What a thioesterase favors in a small helical binder

The target is a thioesterase.

Target sequence: MTDAAPANEKLLATAGALFVSFPHCVTLGMQYLGSVGRKPTLKVDWRDDLVGNPASGVLHGGVITSIVDTTSAIAVTAHMIELETIATLDLRIDYLKAATPGKAIYCTAECYRLASQIAFTRAVCYHDSPDDPIAHGVATFMRDSNPKPMLVEGAA

Starting binder sequence: SNLKFRQPMMLMKLIVKLVLADFTPQQIAKKILEKMEKEGIKVSPENAKEIREKAKKYEEEGDLQSFVQALLMIINKTLAEN

Modelled complex:
């Protein structure tokens, strides 16, 4: 049994469990590790079947992209009163160094601005500590408070 | 065609609303099964049984988040069968 949590913290924990249950997240083995200060952390263990380059043991190029996108999406929900549909508008990843074969990848993300239609996030990927990152990500997400703003006047 | 994405999100939103309203896993399972029936989603007897069994298990363990994860996995399996 957990202590009574604020509504946003309960929403964040529930969103974390839900997002990692999407088929592609299950395939990658994404694990929701909880959150501190509205900063969720996900983990993907290294596995042979996720290797993109068998000679080097380096994970498929999409693993970091996927964990950054998913962790960031979860971070956005920490600032909501109910789950909203969100869509990634832009995602940029600066790769600082190659991921080490055999080590798990962690990603911690934060929503640092929630505007009426756009959410802004930053994320760090690491093996051991966020202070020694392997990648940084920044993203923007469209919120569903106006799910079809450009189509409202001319769409069927 | 694109109903596949709308149905999971609709059900996820309901799960979140029920969690925030402090419904128990077994209450959530009942509401979700009722919602799927109302939406015309065919739930096999095996999947419905699994949802109810997971709800009972995780309610007894006090592990709401494991229940939510298991529930969505079974929902996605059910939707794929439709």
């Amino acid at each position: 049994m957990t202590d009574a949590a604020p509504a946003n913290e309960k929403l964040l924990a529930t969103a974390g469990a839900l997002f990692v249950s999407f088929p592609h997240c299950v395939t990658l083995g994404m694990q929701y590790l909880g959150s501190v200060g509205r900063k969720p952390t996900l983990k993907v263990d290294w596995r042979d079947d996720l290797v993109g380059n068998p000679a080097s043991g380096v994970l498929h190029g999409g693993v970091i992209t996927s964990i950054v996108d998913t962790t960031s999406a979860i971070a956005v929900t920490a600032h909501m009163i109910e789950l909203e549909t969100i869509a990634t508008l832009d995602l940029r990843i600066d790769y600082l160094k190659a991921a080490t074969p055999g080590k798990a990848i962690y990603c911690t993300a934060e929503c640092y601005r929630l505007a009426s239609q756009i959410a802004f996030t930053r994320a760090v990927c690491y093996h051991d500590s966020p202070d020694d990152p392997i990648a940084h990500g920044v993203a923007t997400f469209m919120r569903d408070s106006n799910p079809k703003p450009m189509l409202v006047e001319g769409a069927a | 065609s694109n109903l596949k994405f709308r149905q999971p999100m609709m059900l996820m939103k309901l799960i979140v609303k029920l969690v925030l309203a402090d419904f128990t896993p077994q209450q959530i399972a009942k509401k979700i099964l009722e919602k799927m029936e109302k939406e015309g989603i065919k739930v096999s007897p095996e999947n419905a049984k699994e949802i109810r069994e997971k709800a009972k298990k995780y309610e007894e363990e006090g592990d709401l988040q494991s229940f939510v994860q298991a529930l969505l996995m079974i929902i996605n399996k059910t939707l794929a069968e439709n």

Every structure and every binding outcome described here was computed, not measured in a laboratory.

Met12 lies in the binder's first helix, packed against the target's Leu18, Phe22 and Leu83. What does p.Met12Phe do to predicted affinity for the target? It lowers it, so the template keeps Met12. The model gives no trustworthy placement for Phe12, so its new contacts can't be read. One inference is that a rigid aromatic ring fits this greasy spot less well than a flexible methionine.

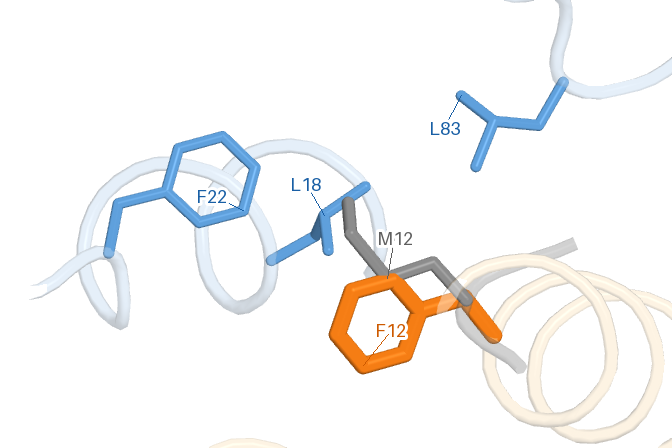
Close-up of p.Met12Phe with target residues Leu18, Phe22 and Leu83; the old side chain is gray, the new one orange and the target blue. Only one of the repeated predictions is pictured each time, with dashes for its possible hydrogen bonds; the discussion ignores those that don't recur across predictions.

The next step makes two mutations, p.Asp22Pro and p.Met73Lys. Asp22, in a loop, forms a salt bridge with the target's Lys10; Met73, in the fourth helix, makes only slight contact with the target's Ser21 and Val26. How would the pair's effect on binding be classified: increased, decreased or unchanged? Decreased, by prediction, and the template stays as it was. Neither new residue is placed reliably. Proline can't carry the charge that pairs with Lys10, which probably matters, but the pair was tested together and the blame can't be divided.

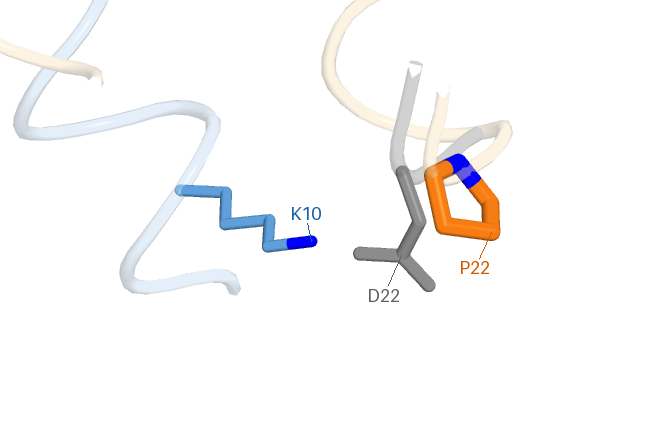
Close-up of p.Asp22Pro with target residue Lys10.

Asn76, also in the fourth helix, only grazes the target's Ser21 and Pro23. Does p.Asn76His compromise binding? It doesn't; the prediction is that it strengthens it, and His76 joins the template. The new side chain packs against the target's Phe22 and Pro23. A likely reason is that histidine's larger, aromatic ring offers these two residues more surface than asparagine does.

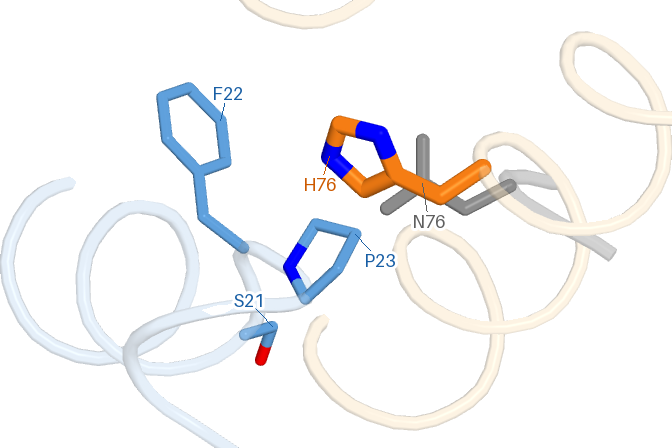
Close-up of p.Asn76His with target residues Ser21, Phe22 and Pro23.

Elsewhere on the same helix, Gln69 packs against the target's Ala17. Does p.Gln69Phe impair binding of this binder to the target? Yes, binding is predicted to be impaired, and Gln69 is retained. Phe69 reaches the target's Val20 and Ser21, and His76 gains a hydrogen bond to Ser21, but the whole binder shifts. Met12 loses Leu83, Ile15 loses Leu18, and Val16 trades Leu11 for Thr14. Perhaps the bulky ring forces that shift, at the first helix's expense.

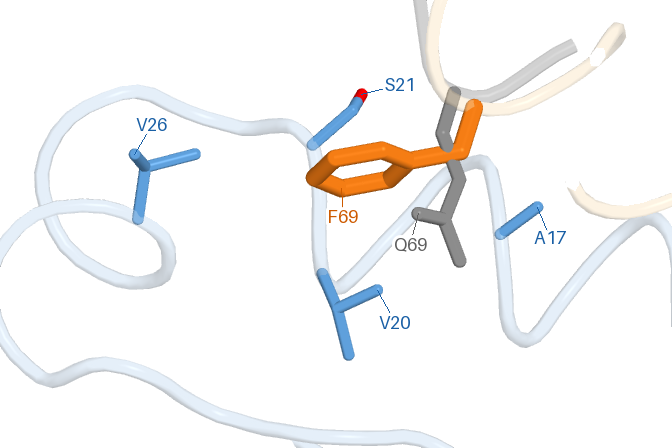
Close-up of p.Gln69Phe with target residues Ala17, Val20, Ser21 and Val26.

Now two mutations in the first helix, p.Met9Phe and p.Val19Met. Met9 packs against the target's Leu83 and Thr85; Val19 packs on Lys10, and its backbone hydrogen-bonds to that same lysine. What do the two together do to affinity? They lower it by a wide margin, according to the prediction, and the template is unchanged. With neither new side chain confidently placed, the contacts don't explain the drop, nor do they show which mutation matters more.

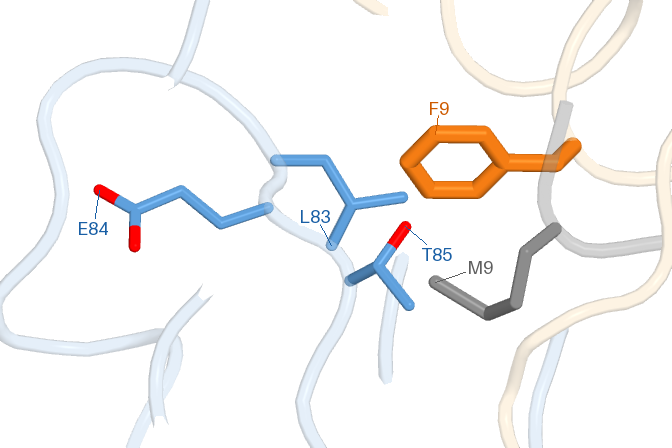
Close-up of p.Met9Phe with target residues Leu83, Glu84 and Thr85.

Leu20, near the end of the first helix, packs against the target's Lys10 and Leu11. Is the effect of p.Leu20Asn on binding an increase, a decrease or no change? A large decrease is predicted, and Leu20 remains. Asn20 has no dependable position in the model. The plausible reason is polarity: asparagine gives up the greasy surface that leucine offers to Leu11.

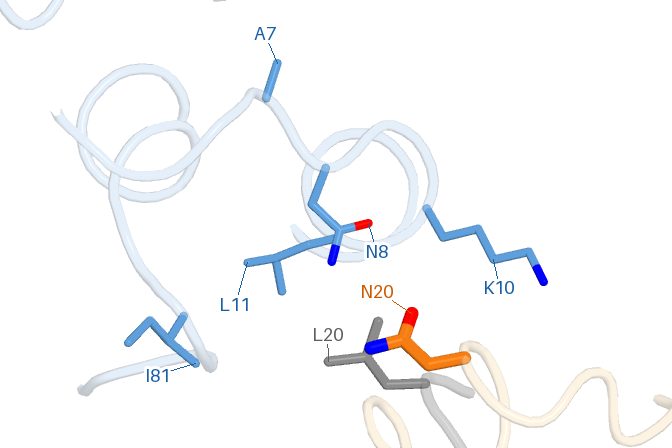
Close-up of p.Leu20Asn with target residues Lys10, Leu11 and Ile81, among others.

Back at position 69, the template's glutamine still packs on the target's Ala17. Does p.Gln69Val compromise binding? Yes, binding is predicted to be compromised, and glutamine stays. Val69 also packs on Ala17, so the local contact survives, while Met9 loses its touch on Thr85. Valine is shorter and can't hydrogen-bond through its side chain, which may count against it, though the contacts alone don't settle the matter.

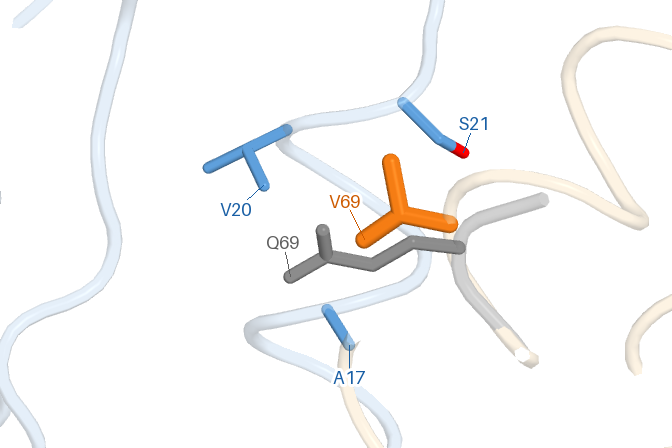
Close-up of p.Gln69Val with target residues Ala17, Val20 and Ser21.

Lys13, in the first helix, packs against the target's Leu83 and Thr85 and hydrogen-bonds to Thr85. Does p.Lys13Gln impair binding? Yes, the prediction is that it does, and the template keeps its lysine. The Gln13 side chain hydrogen-bonds to the backbone of Leu83 and packs there, but contact with Thr85 is gone. Glutamine also lacks lysine's positive charge, a probable loss beside the target's acidic Glu84.

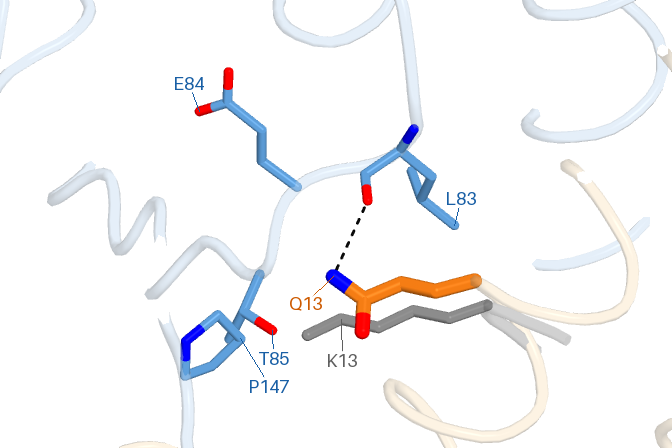
Close-up of p.Lys13Gln with target residues Leu83, Glu84 and Thr85, among others.

Two mutations come next, p.Val19Ile and p.Asp22Glu, both at residues that meet the target's Lys10: Val19 by packing and a backbone hydrogen bond, Asp22 by a salt bridge. What does the pair do to affinity? It is predicted to lower it greatly, and neither mutation is kept. No reliable pose exists for Ile19 or Glu22. Glutamate keeps the negative charge, so charge alone can't account for the result; the extra length of both side chains may disturb a close fit, but their effects aren't separated.

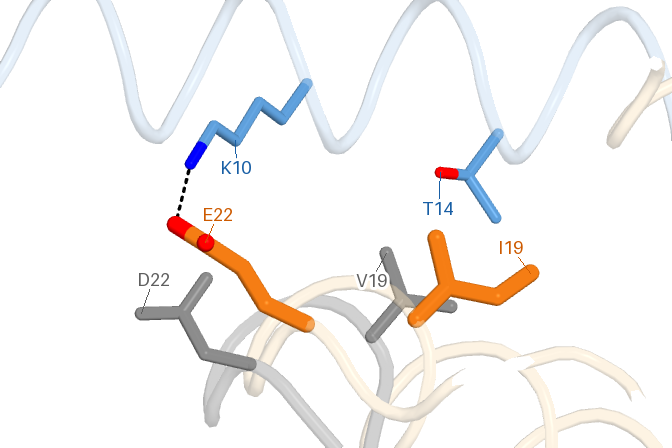
Close-up of p.Val19Ile and p.Asp22Glu with target residues Lys10 and Thr14.

Phe5, in a loop near the binder's start, just brushes the target's Phe22, while Ile15 in the first helix packs on Leu18. With p.Phe5Thr and p.Ile15Val made together, is binding increased, decreased or unchanged? Decreased, the model predicts, so both original residues stay. Neither new side chain holds a steady contact with the target. Met9 loses Thr85, Met12 loses Leu83, and Lys13 loses its hydrogen bond to Thr85, despite new contacts from Val16 to Thr14 and His76 to Ser21. The loss of greasy bulk may contribute, but no share can be assigned to either mutation.

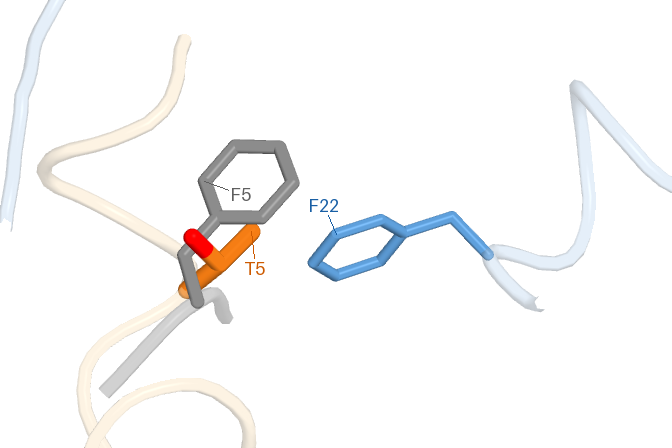
Close-up of p.Phe5Thr with target residue Phe22.

Asp22 and its salt bridge to the target's Lys10 come up again, this time with p.Asp22Pro made alone. Does it compromise binding? Yes, severely, by prediction, and aspartate remains in the template. Pro22 can't be placed with confidence. Since nothing else changes, the loss belongs to this mutation, and the missing negative charge opposite Lys10 is the likeliest reason.

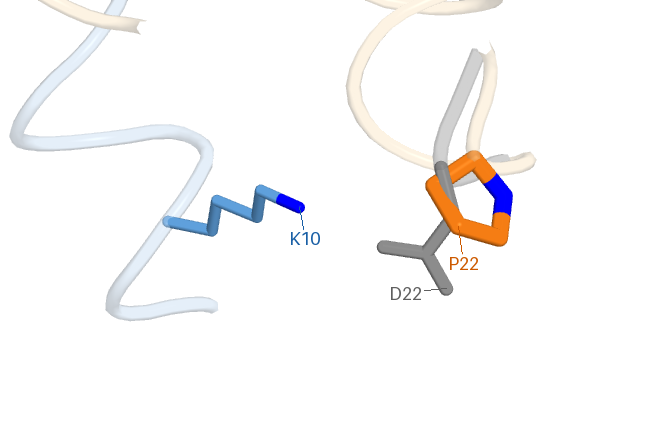
Close-up of p.Asp22Pro, made alone, with target residue Lys10.

In the fourth helix, Met73 packs on the target's Val26 and His76 packs on Phe22 and Pro23. Does making p.Met73Tyr and p.His76Trp together impair binding? Yes, it is predicted to, and the template keeps Met73 and His76. Tyr73 finds no steady contact, Trp76 keeps only Pro23, and the binder shifts, costing Val19 its backbone hydrogen bond to Lys10. Two larger aromatic side chains may crowd this edge, though their separate effects are unknown.

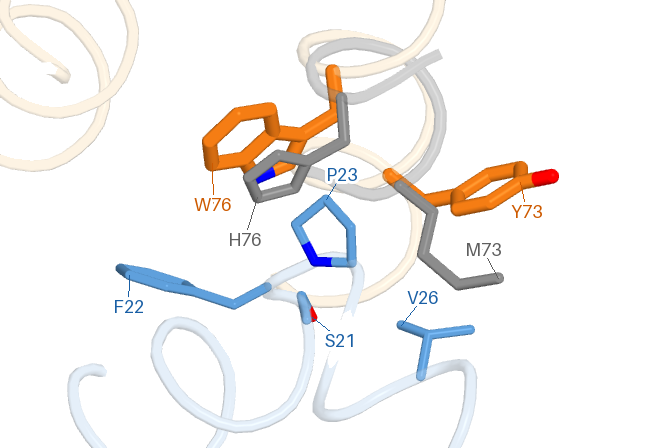
Close-up of p.Met73Tyr and p.His76Trp with target residues Ser21, Phe22, Pro23 and Val26.

Lys13 packs on the target's Leu83 and Thr85 and hydrogen-bonds to Thr85. What does p.Lys13Glu do to affinity? The prediction is that it lowers it greatly, and lysine stays. Glu13 has no confident placement, but the inference from charge is simple: a negative side chain would probably be repelled by the target's nearby Glu84.

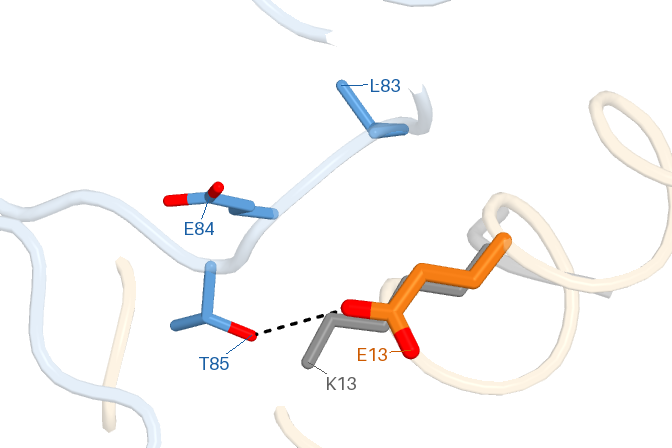
Close-up of p.Lys13Glu with target residues Leu83, Glu84 and Thr85.

Leu20 is still packed on the target's Lys10 and Leu11. Should the effect of p.Leu20Trp on binding be called an increase, a decrease or no change? A large decrease, by prediction, and the template holds on to leucine. Trp20 isn't reliably placed. Tryptophan is greasy enough, so size is the likelier problem: its bulk may not fit where leucine does.

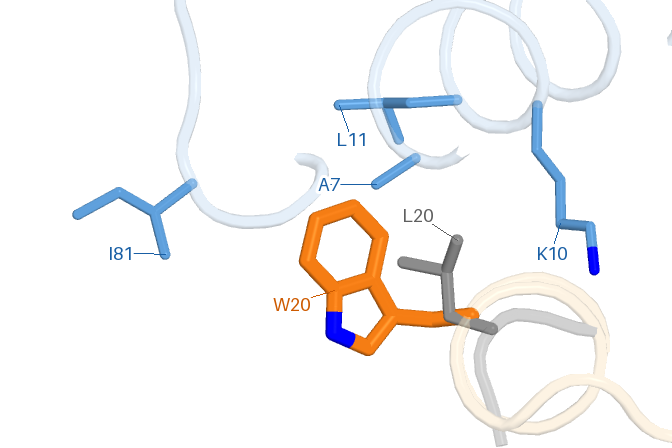
Close-up of p.Leu20Trp with target residues Lys10, Leu11 and Ile81, among others.

The next step puts glycine at two positions, p.Phe5Gly and p.Leu72Gly. Phe5 only skims the target's Phe22, whereas Leu72, in the fourth helix, packs on Leu18, Ser21 and Phe22. Does the pair compromise binding? It doesn't; it is predicted to strengthen it by a large margin, and both glycines enter the template. Gly5 has no steady contact, Gly72 hardly meets Leu18 and Ser21, and Gln69 gains packing on Val20. That one gain doesn't explain so large an improvement, and the two mutations can't be credited separately.

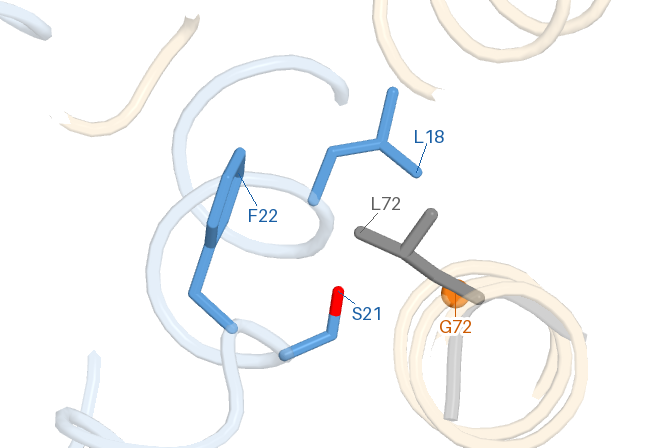
Close-up of p.Leu72Gly with target residues Leu18, Ser21 and Phe22.

Val16, in the middle of the first helix, packs against the target's Leu11 and Leu83. Does p.Val16Glu impair binding? Yes, badly, according to the prediction, and valine is kept. Glu16 still packs on Leu11 and Leu83, adds Glu82, and its side chain hydrogen-bonds to the backbone of Leu83. Even so, Lys13 loses Leu83 and Val68 loses Thr14. A negative charge among greasy residues and next to acidic Glu82 is probably unfavorable.

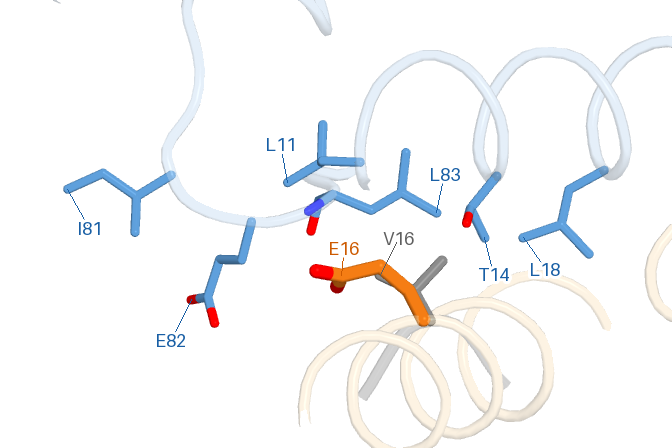
Close-up of p.Val16Glu with target residues Leu11, Thr14, Leu18, Ile81, Glu82 and Leu83.

At the same position, with valine again touching Leu11 and Leu83, what does p.Val16Ile do to affinity? It leaves it about unchanged, by prediction, and the template keeps valine. Ile16 packs on the target's Ala15, Leu18 and Leu83, while Met12 loses Leu83 and Lys13 loses its hydrogen bond to Thr85. Isoleucine is just as greasy and only slightly larger, so gains and losses may roughly cancel.

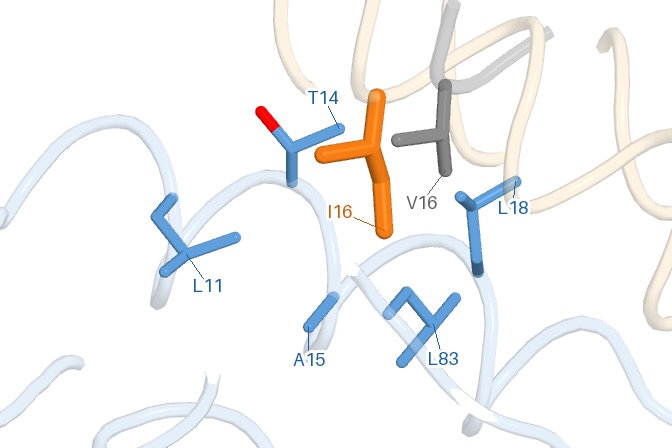
Close-up of p.Val16Ile with target residues Leu11, Thr14, Ala15, Leu18 and Leu83.

Which design is the overall best? It is the template carrying p.Asn76His, p.Phe5Gly and p.Leu72Gly, predicted to bind far better than the starting design.

Final binder sequence: SNLKGRQPMMLMKLIVKLVLADFTPQQIAKKILEKMEKEGIKVSPENAKEIREKAKKYEEEGDLQSFVQALGMIIHKTLAEN

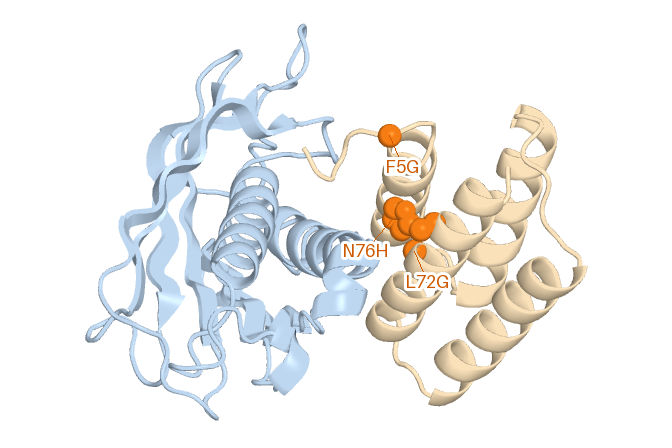
The whole final complex, with the target pale blue, the binder pale orange and the side chains that differ from the start shown as orange spheres.

What, then, does this target want from a binder? The predictions favor a first helix with a greasy face. Position 20 favors leucine, since both polar asparagine and bulky tryptophan are predicted to cost a great deal. Position 16 accepts valine or isoleucine but not glutamate, and position 12 prefers methionine to phenylalanine. Met9 and Val19 also touch the target, but their replacements were tested only in combination, so their own needs are less certain.

Where does charge matter? Position 13 favors a positive lysine near the target's Glu84: neutral glutamine is predicted to be worse and negative glutamate far worse. Position 22 favors aspartate facing Lys10. Proline alone is costly there, while glutamate was tried only alongside a change at position 19.

And the fourth helix? Position 69 favors glutamine over either phenylalanine or valine. Position 76 favors histidine over asparagine, packed on Phe22 and Pro23; tryptophan did worse, but only together with a change at position 73. Glycine at positions 5 and 72 is strongly favored as a pair, for reasons the contacts don't reveal. What the predictions advise against is a negative charge near Glu82 or Glu84, a lost charge opposite Lys10, and the assumption that a bigger side chain or an extra contact will improve predicted affinity.